# Walking through an antibody interface on NrdH-redoxin

Target, NrdH-redoxin from Thermoplasmata (possibly one domain of it): MLRTDEVLSAKPLGEDGFSTGSSKVVIYTSEGCPWCARTKQYLKSKGVSFKEINVSKNPAAIQDMIRVSGQTGTPVTVIKGQAVVGFDTARLDALLG

Starting antibody, heavy chain then light chain, each numbered sequentially from its own first residue: VH: QVQLVESGAEVKKPGSSVKVSCKASGGSSSFGIISWVRQAPGRGLEWMGRFDSFRDTANYAQNFPGRVTITADKSTSTVYMELRSLTSDDTAVYYCARLGWGLGLDVWGQGTMVTVSS VL: AIRMTQSPSTLSASVGDRVTITCRASQTIENYLAWYQQKPGKAPKLLIYDASNLQSGVPSRFSGSGSGTEFTLTISSLQPDDFATYYCQQELYNTPSTFGQGTRLEIK

Folding the sequences together gives this model.
């Protein structure tokens, strides 16, 4: 189980779901989550490629999601090392732009 | 084929509280997002609030300030709606309904009649 | 809260008629609008989601359109089974949801 830190975030470094690469977007989702589906649709409508991590199918990823977002709910979209909680299209646009 | 089954009808005195349960069954996943909607006799639909199991949060209509609490027990797939400080204006059928992936309430409970009388 | 206003409140029509019910939101709700049909003594039934998508099992004579603040439900050729009350509902993210006041569709 990954360790959870309460500290205000330092951006993770790496190639997978915690990466801050300019072209990499990760979304944490749950099975059957309507707002997760809407967030993926929104990213696709913007021509954005993303990696999906379904925490219902991969519970070990929950601790990583908590570490980057400071909370336990889905969806969480990570763009340029910044976590966007929920279906927040204004914040998504600001980070994609 | 998800089904929502609500608890039975209740008769309450003014000033008391009621807690209606909504049990989800028949699905392969969690109960998702459950809304509570009521309807007084001869009146329209009134949204009361929701519980979002993906975020563990509840949201409430402004029409019930401080009177509604929606909670859930994920281990039993049951959502509860408690309405406090009842008056005769709270006499209604209380429905639970699931928010589908298309963002419509696509599965409804059978409704729970709550009657508030002296 | 986002107010949802339906018009008309009551509509009288004959079998075979084309009927249109409108729903207006007090602020933009994009396309996060659903339509429901309710018959006396029964729970509402979802007809349309995302303003224009037909729910599975709903007859194709029902259609929805609109976005932003103005939405319509259309029944292209009214059938006897369609006499009911119709509600719109907005489901904008992270806000309290609201229903319109309803439109009662009666046989003329």
């Amino acid at each position: 189980m990954l360790r959870t830190d309460e500290v205000l975030s330092a951006k993770p470094l790496g190639e997978d779901g915690f990466s801050t690469g300019s072209s990499k977007v990760v979304i944490y989702t749950s099975e059957g989550c309507p707002w997760c589906a809407r967030t993926k649709q929104y990213l696709k409508s913007k021509g954005v490629s993303f990696k999906e991590i379904n925490v219902s199918k991969n519970p070990a990823a929950i601790q990583d999601m908590i570490r980057v977002s400071g909370q336990t709910g889905t969806p969480v979209t990570v763009i340029k090392g910044q976590a966007v909680v929920g279906f927040d299209t204004a914040r998504l646009d600001a980070l994609l732009g | 084929q998800v089904q929502l089954v609500e608890s039975g009808a209740e008769v309450k005195k003014p000033g008391s509280s009621v807690k209606v349960s909504c049990k989800a069954s028949g699905g392969s996943s969690s109960f998702g997002i459950i809304s509570w909607v009521r309807q007084a006799p001869g009146r329209g639909l009134e949204w009361m609030g929701r519980f979002d199991s993906f975020r563990d949060t509840a949201n409430y209509a402004q029409n019930f300030p401080g009177r509604v609490t929606i909670t859930a027990d994920k281990s039993t797939s049951t959502v509860y709606m408690e309405l406090r400080s009842l008056t005769s204006d709270d006499t209604a059928v209380y429905y639970c309904a699931r928010l589908g992936w298309g963002l419509g309430l696509d599965v409804w409970g059978q409704g729970t009649m709550v009657t508030v009388s002296s | 809260a986002i107010r949802m206003t339906q018009s008309p409140s009551t509509l009288s029509a004959s079998v075979g008629d084309r009927v249109t019910i409108t729903c207006r939101a007090s602020q933009t709700i994009e396309n996060y609008l659903a339509w429901y049909q309710q018959k006396p003594g029964k729970a509402p039934k979802l007809l349309i989601y995302d303003a224009s998508n037909l729910q599975s099992g709903v007859p194709s004579r029902f259609s929805g359109s609109g976005s932003g603040t103005e939405f319509t439900l259309t029944i292209s050729s009214l059938q006897p089974d369609d006499f009911a009350t119709y509600y719109c509902q907005q489901e904008l993210y992270n806000t309290p949801s609201t229903f319109g006041q309803g439109t009662r569709l009666e046989i003329k």

Every structure, contact and outcome described here is computed; none has been measured in an experiment.

## Trial 1: heavy Gly102→Tyr with light Asp50→Ala

The predicted change in binding for this pair is a decrease, and a large one, so the parent sequence stays as it is. Heavy Gly102 sits in CDR-H3, the third heavy-chain loop, where its backbone hydrogen-bonds to target Arg38. Light Asp50, in CDR-L2, forms a salt bridge with the same arginine. With both changes in place, the model no longer settles on a reliable arrangement of the two proteins, so there are no new contacts to read. Alanine has no charge with which to pair with Arg38, and that loss probably contributes. Tyrosine at 102 may also do harm, and the pair can't be separated here.

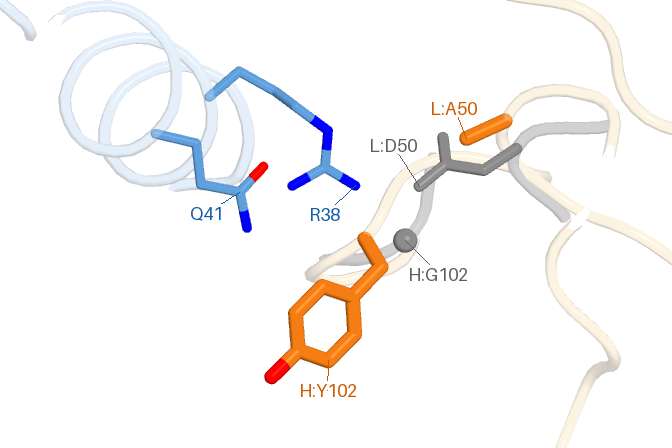
Heavy Gly102→Tyr and light Asp50→Ala near target Arg38 and Gln41, with the old side chains in gray, the new ones in orange and the target's residues in blue. In every panel, a dashed line is a polar contact in that particular model; the text goes by what most predictions agree on, which may be fewer bonds.

## Trial 2: heavy Leu103→Asp

If this change goes ahead, the parent sequence is expected to remain much the better binder of the target. Heavy Leu103, also in CDR-H3, rests its greasy side chain against target Trp35 and Arg38. Aspartate is shorter and negatively charged, and the model finds no dependable pose for the variant. A negative charge might look attractive beside Arg38, but it is a poor substitute for leucine against the broad, largely nonpolar face of a tryptophan, which is the likelier reason for the loss. This change was made alone, so the predicted drop belongs to position 103. The parent sequence is kept.

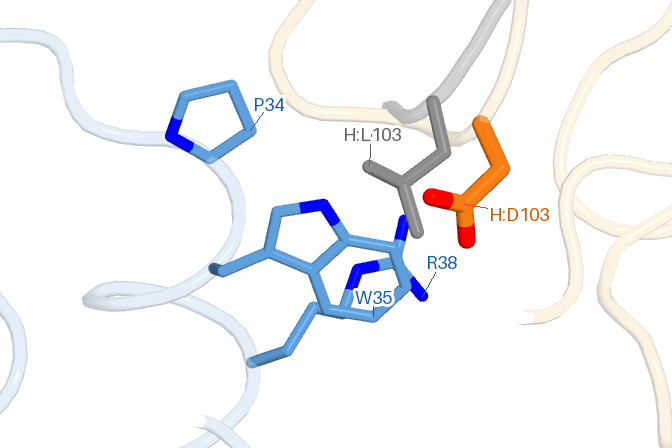
Heavy Leu103→Asp beside target Pro34, Trp35 and Arg38, with the variant laid onto the earlier design's pose.

## Trial 3: heavy Phe54→Asn with heavy Arg55→Leu

This is probably a worse binder, by a wide margin, and neither change is kept. Both residues sit in CDR-H2. Heavy Phe54 lies against target Ser30, Gly32, Cys33 and Pro34, and its backbone hydrogen-bonds to the backbone of target Thr74. Its neighbor, heavy Arg55, lies against target Gly73. Once both are replaced, the predicted complex loses its definition, and no contacts can be assigned to the new side chains. Asparagine is small and polar, so it probably can't fill the space that the phenylalanine ring occupied. How much the arginine matters remains open, because it changed at the same time.

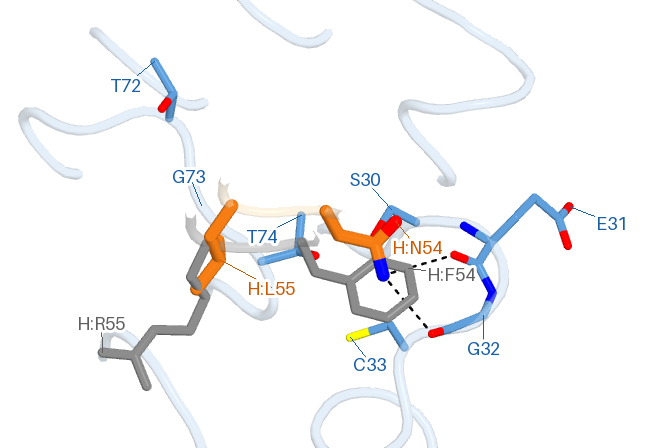
Heavy Phe54→Asn and heavy Arg55→Leu near target Ser30, Gly32, Cys33, Gly73 and Thr74.

## Trial 4: heavy Leu99→Glu with light Tyr32→Ser

The variant carrying both changes is predicted to bind the target far less tightly than the parent sequence, which therefore stands. Heavy Leu99, in CDR-H3, makes only slight contact with target Pro34 and Trp35. Light Tyr32, in CDR-L1, does more, setting its aromatic ring against target Trp35 and Phe87. After the changes, the model can't place the antibody on the target with any certainty. Serine has no ring to offer those two aromatic residues, which is one plausible cause. The other is the new negative charge at heavy 99, close to nonpolar surface. The trial doesn't say which weighs more.

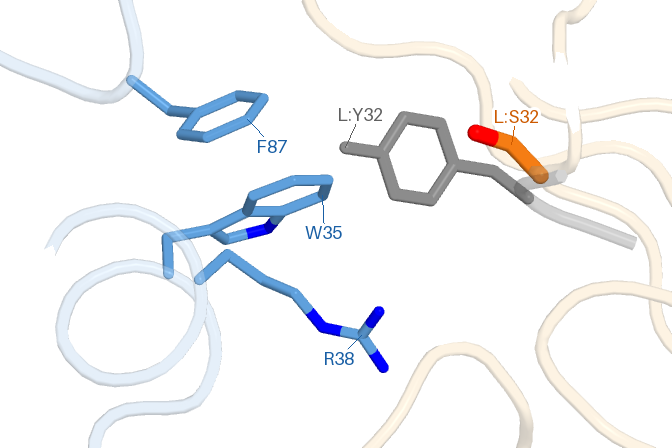
Light Tyr32→Ser near target Trp35, Arg38 and Phe87, with the variant laid onto the earlier design's pose.

## Trial 5: heavy Gly102→Thr with heavy Leu103→Gln

The binder with these two neighboring changes should bind the target less avidly than the parent sequence, so it is set aside. This time the predicted complex holds together and can be read. Heavy Thr102 has no lasting contact with the target, so the backbone hydrogen bond from position 102 to target Arg38 is gone. Heavy Gln103 still lies against Arg38 and gains a hydrogen bond to it, but it no longer covers target Trp35. Elsewhere, light Tyr32 also loses Trp35, while heavy Ile33 and heavy Asp52 pick up contacts with that residue and heavy Leu99 settles on target Pro34. On balance, a polar side chain at 103 seems to trade nonpolar contact for a hydrogen bond without coming out ahead, though the change at 102 may share the blame.

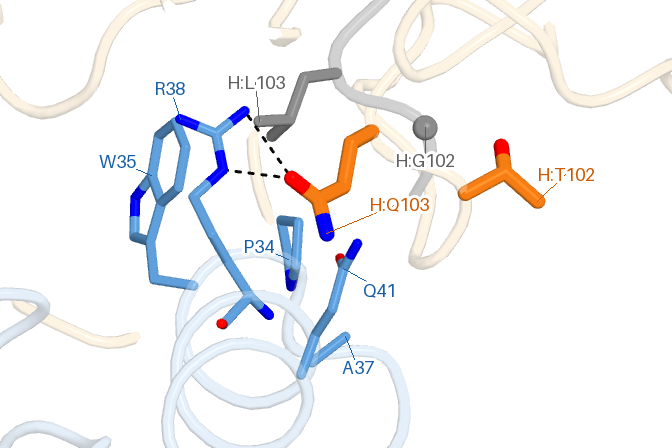
Heavy Gly102→Thr and heavy Leu103→Gln near target Pro34, Trp35, Ala37, Arg38 and Gln41.

## Trial 6: heavy Gly102→Ser with light Leu92→Ala

The predicted change in binding is none to speak of: this variant comes out about level with the parent sequence, which is retained. Heavy Ser102 keeps the backbone hydrogen bond to target Arg38. That makes sense, since the bond never depended on a side chain. Light Leu92, in CDR-L3, has no lasting contact with the target, and the alanine that replaces it only grazes target Trp35. More surprisingly, light Tyr32 loses its contact with Trp35, and light Tyr93 loses a hydrogen bond to the backbone of target Phe87. Losses like these might have been expected to lower the predicted affinity, so the contacts alone don't explain the level result.

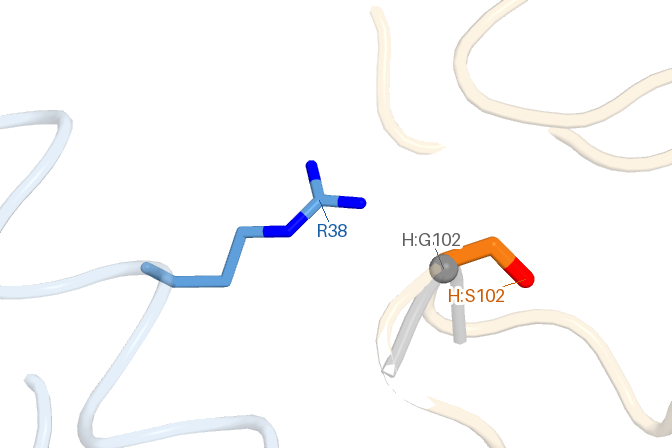
Heavy Gly102→Ser beside target Arg38.

## Trial 7: heavy Phe54→Gln

If this change goes ahead, the parent sequence is again expected to be the better binder of the target, by a large margin. Position 54 is now tested without a partner. In the parent sequence, heavy Phe54 still covers target Ser30, Gly32, Cys33 and Pro34, with its backbone hydrogen-bonded to that of target Thr74. Glutamine is longer than asparagine, yet the model still fails to find a trustworthy pose. Length alone, then, doesn't appear to rescue a polar side chain here; the missing piece is probably the nonpolar, aromatic surface of phenylalanine. The parent sequence continues unchanged.

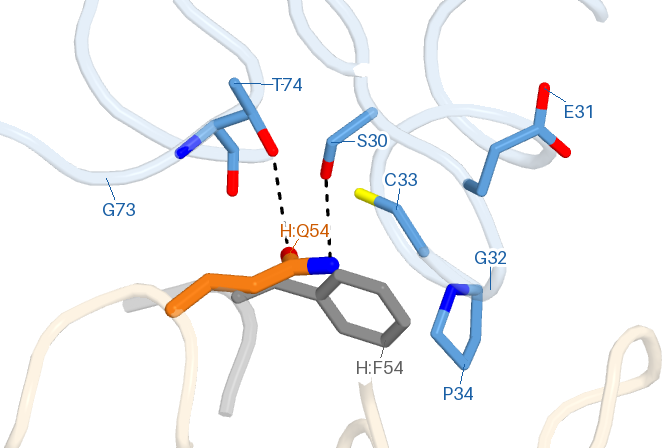
Heavy Phe54→Gln near target Ser30, Gly32, Cys33, Pro34 and Thr74.

## Trial 8: heavy Phe54→Ser with light Asp50→Ser

This is probably a much worse binder, and the parent sequence stays. The two changes affect separate parts of the interface. At heavy 54, a large ring gives way to a small hydroxyl-bearing side chain. At light 50, serine is polar but uncharged, so it can't form the salt bridge that aspartate makes with target Arg38. The predicted complex becomes too uncertain to yield contacts for either serine. Losing the ring and losing the charge are both reasonable suspects, and this pairing can't apportion the damage between them.

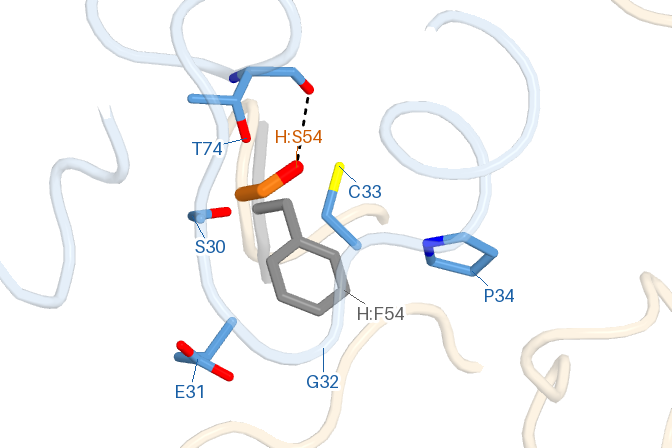
Heavy Phe54→Ser near target Ser30, Gly32, Cys33, Pro34 and Thr74.

## Trial 9: heavy Leu103→Ile with light Tyr32→Ala

The variant with both changes is predicted to bind the target more tightly than the parent sequence, and it becomes the new parent sequence. Heavy Ile103 keeps the contacts that leucine had, with target Trp35 and Arg38; the two side chains are similarly greasy and differ mainly in shape. Light Ala32, by contrast, gives up Trp35 and Phe87 and just brushes Arg38. Around them, heavy Leu99 now lies on target Pro34 and light Asn31 hydrogen-bonds to Arg38, while the backbone bond from heavy Gly102 and the bond from light Tyr93 to the backbone of Phe87 both disappear. Isoleucine is evidently tolerated at 103, but the contacts don't show which change brings the predicted gain.

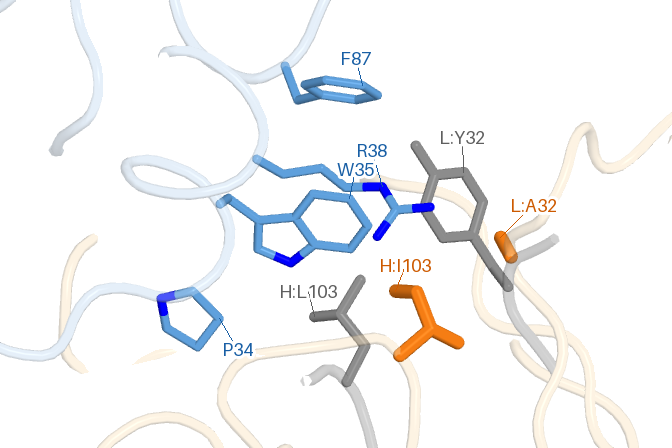
Heavy Leu103→Ile and light Tyr32→Ala near target Pro34, Trp35, Arg38 and Phe87.

## Trial 10: light Tyr93→Trp

The binder with this change should bind the target less avidly than the parent sequence, so tyrosine remains. Light Tyr93, in CDR-L3, lies against target Trp35, Gly86 and Phe87. Tryptophan is aromatic too, and in the model it touches the same three residues. The contact list therefore offers no explanation for the predicted loss. Tryptophan is bulkier than tyrosine, and it may fit this spot less comfortably, but that is only a guess. The lesson is a general one: a matching set of contacts doesn't guarantee matching predicted affinity.

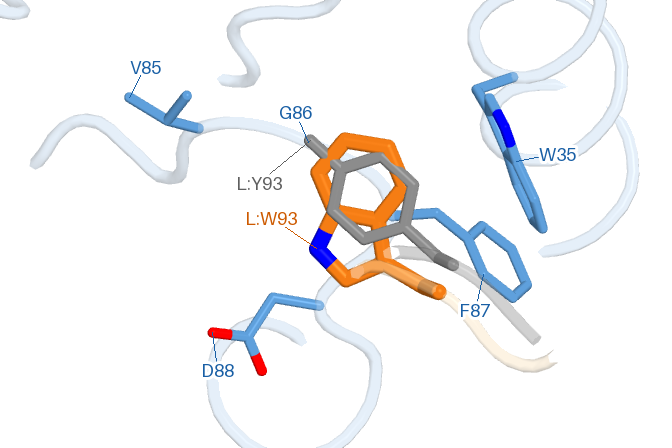
Light Tyr93→Trp near target Trp35, Val85, Gly86, Phe87 and Asp88.

## Trial 11: heavy Ala58→Thr with light Ala32→Tyr

The predicted change in binding is an increase, and both changes are carried forward in a new parent sequence. The light-chain change restores the tyrosine that was there at the start. Light Tyr32 now lies against target Trp35, Arg38 and Phe87, where alanine barely reached Arg38. Its aromatic ring probably suits this aromatic patch. Heavy position 58, in CDR-H2, has no lasting contact with the target before or after, so any contribution from threonine would have to be indirect. The heavy Gly102 backbone bond to Arg38 returns, heavy Ile103 reaches target Pro34 as well, and the light Asn31 bond to Arg38 is lost.

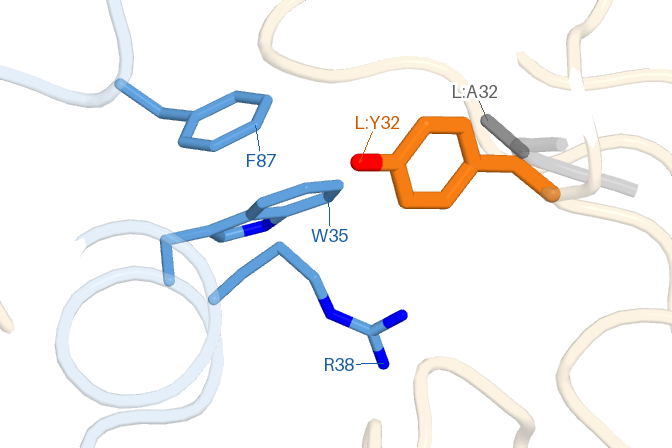
Light Ala32→Tyr near target Trp35, Arg38 and Phe87.

## Trial 12: light Glu91→Gln with light Leu92→Ile

If these changes go ahead, the parent sequence is expected to stay well ahead as a binder of the target. Both residues are in CDR-L3, and both only skim target Trp35. Each change is mild on paper: glutamine resembles glutamate without the charge, and isoleucine is a close relative of leucine. Yet the antibody shifts its position on the target, and neither new side chain keeps a lasting contact. The heavy Gly102 backbone bond to target Arg38 and the packing of heavy Ile103 on Arg38 go too. Those losses fit the large predicted drop, but what causes the shift isn't clear. The parent sequence is kept.

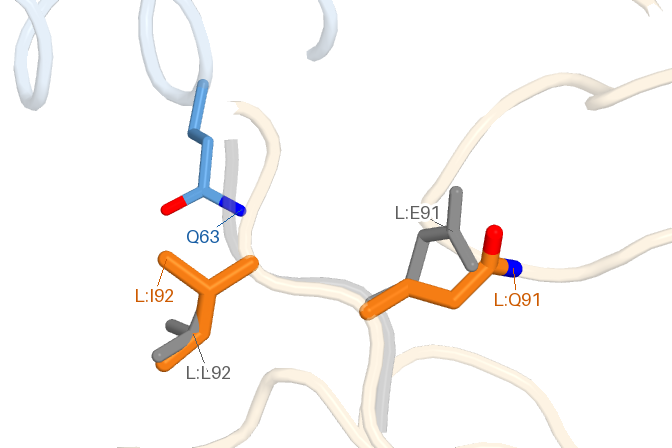
Light Glu91→Gln and light Leu92→Ile near target Gln63, with the old binder laid onto the new pose.

## Trial 13: light Tyr93→Arg

This is probably a far worse binder, and the change is dropped. In the current parent sequence, light Tyr93 touches target Trp35, Gly86 and Phe87, and its side chain hydrogen-bonds to the backbone of Phe87. Arginine is long, flexible and positively charged, and the model can't commit to a pose with it in place. It has no aromatic ring to set against Trp35 and Phe87, which probably accounts for much of the loss. Nothing else changed, so the predicted penalty falls on this position.

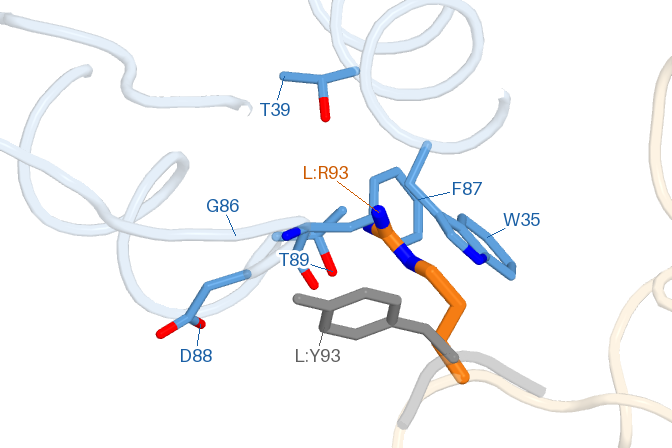
Light Tyr93→Arg near target Trp35, Gly86, Phe87 and Asp88, with the variant laid onto the earlier design's pose.

## Trial 14: heavy Ile33→Thr

The threonine variant is predicted to bind the target far less tightly than the parent sequence, so isoleucine stays. Heavy Ile33, in CDR-H1, lies on target Pro34. Threonine is similar in shape but carries a hydroxyl group, and here it keeps no lasting contact with the target. The effect spreads to the neighbors: the heavy Gly102 backbone bond to target Arg38 is lost and heavy Ile103 leaves Pro34, while heavy Arg55 gains contact with target Thr74. Pro34 offers a nonpolar surface, and a more polar side chain is probably a weaker match for it.

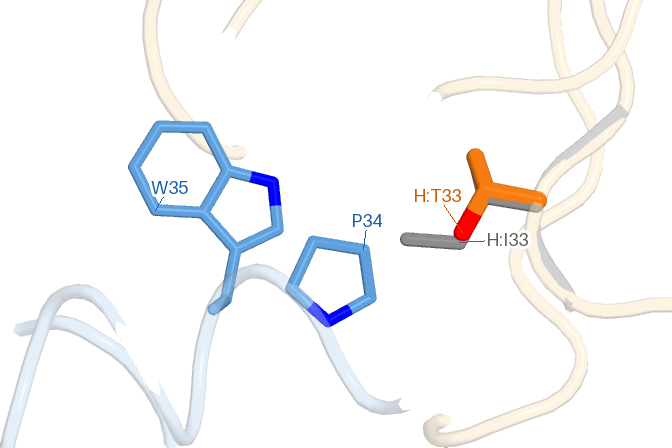
Heavy Ile33→Thr near target Pro34 and Trp35.

## Trial 15: heavy Trp101→Asn

The binder with this change should bind the target more avidly than the parent sequence, and it takes over as the new parent sequence. Heavy Trp101, in CDR-H3, lies against target Ala37. Asparagine gives up that contact and only grazes target Pro34. The heavy Gly102 backbone bond to Arg38 and the contact between heavy Ile103 and Pro34 also go. By contact count alone this should look like a setback, so the contacts don't explain the predicted gain. What the trial does suggest, since the change was made alone, is that a large aromatic residue isn't needed at heavy 101.

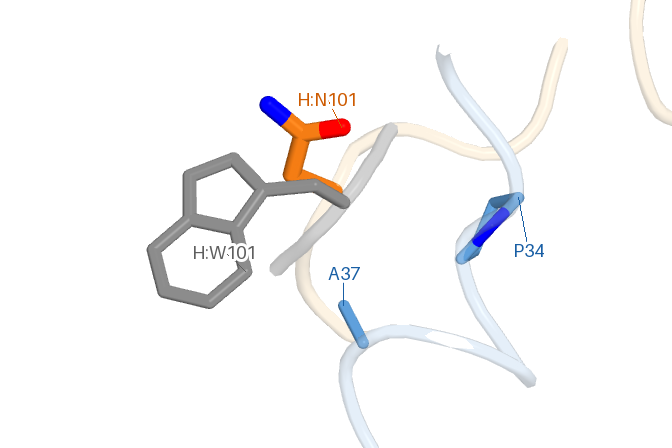
Heavy Trp101→Asn near target Pro34 and Ala37.

## Trial 16: heavy Ile103→Ala with light Tyr32→His

The predicted change in binding is a large decrease, and the parent sequence is left alone. Heavy Ala103 is too short to keep isoleucine's contacts, losing target Trp35 and merely brushing Arg38. Light His32 holds on to target Phe87 but lets go of Trp35 and Arg38. The heavy Gly102 backbone bond to Arg38 comes back, which evidently isn't enough to compensate. Both changes thin out the cover over Trp35, and this shared loss is the likeliest reason for the result, though the share owed to each is unknown.

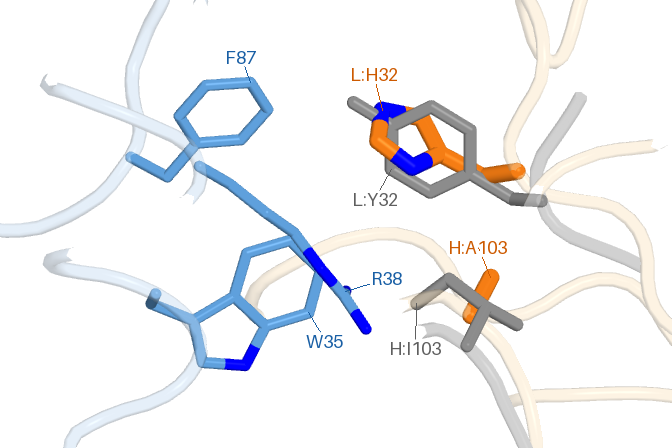
Heavy Ile103→Ala and light Tyr32→His near target Trp35, Arg38 and Phe87.

## Trial 17: heavy Gly100→Ile with light Asp50→Trp

If this pair goes ahead, the parent sequence is expected to be the better binder of the target by a wide margin, so neither change is adopted. Heavy Gly100, in CDR-H3, has only passing contact with target Pro34, and isoleucine puts a bulky side chain where there was none. Light Asp50 holds its salt bridge with target Arg38, and tryptophan, though large, has no negative charge to replace it. The model gives no firm pose for the combination. The lost charge is a reasonable suspect, but the added bulk at heavy 100 could matter as much.

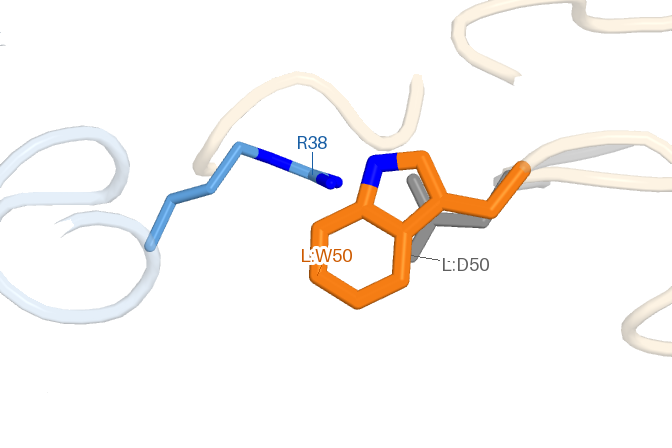
Light Asp50→Trp near target Arg38, with the variant laid onto the earlier design's pose.

## The final design

The best design overall is the one reached with heavy Trp101→Asn. It differs from the starting antibody at three heavy-chain positions, Thr58, Asn101 and Ile103, and is predicted to bind far better than the start.

Final antibody, heavy chain then light chain: VH: QVQLVESGAEVKKPGSSVKVSCKASGGSSSFGIISWVRQAPGRGLEWMGRFDSFRDTTNYAQNFPGRVTITADKSTSTVYMELRSLTSDDTAVYYCARLGNGIGLDVWGQGTMVTVSS VL: AIRMTQSPSTLSASVGDRVTITCRASQTIENYLAWYQQKPGKAPKLLIYDASNLQSGVPSRFSGSGSGTEFTLTISSLQPDDFATYYCQQELYNTPSTFGQGTRLEIK

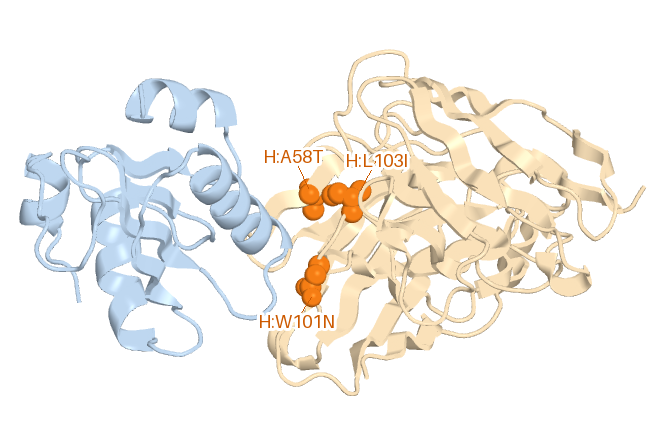
The whole final complex, with the target in pale blue, the binder in pale orange and the side chains that differ from the start as orange spheres.

## What this target wants from a binder

The predictions favor a binder that covers a nonpolar and aromatic surface and answers one positive charge. Heavy 54 calls for phenylalanine over target Ser30, Gly32, Cys33 and Pro34: glutamine alone fares far worse there, as do asparagine and serine in pairs. Heavy 33 favors a nonpolar side chain on Pro34, where threonine falls well short. Heavy 103 wants a branched, greasy residue over Trp35 and Arg38. Leucine and isoleucine both serve, aspartate does much worse alone, and glutamine and alanine do poorly in company.

On the light chain, position 93 favors tyrosine, with tryptophan worse and arginine much worse. Tyrosine also looks best at light 32, though less certainly: alanine appeared there in an improved pair, and every change at that position came with another. Aspartate at light 50 pairs with Arg38, and all three uncharged replacements coincide with large predicted losses, again always in pairs.

What to avoid, then, is strongly polar or charged side chains in place of the nonpolar and aromatic ones facing Pro34 and Trp35, and the loss of the negative charge opposite Arg38. Residues with little contact still deserve care, as the paired changes at light 91 and 92 suggest. Heavy 101, meanwhile, shows that giving up a visible contact can sometimes accompany a better prediction.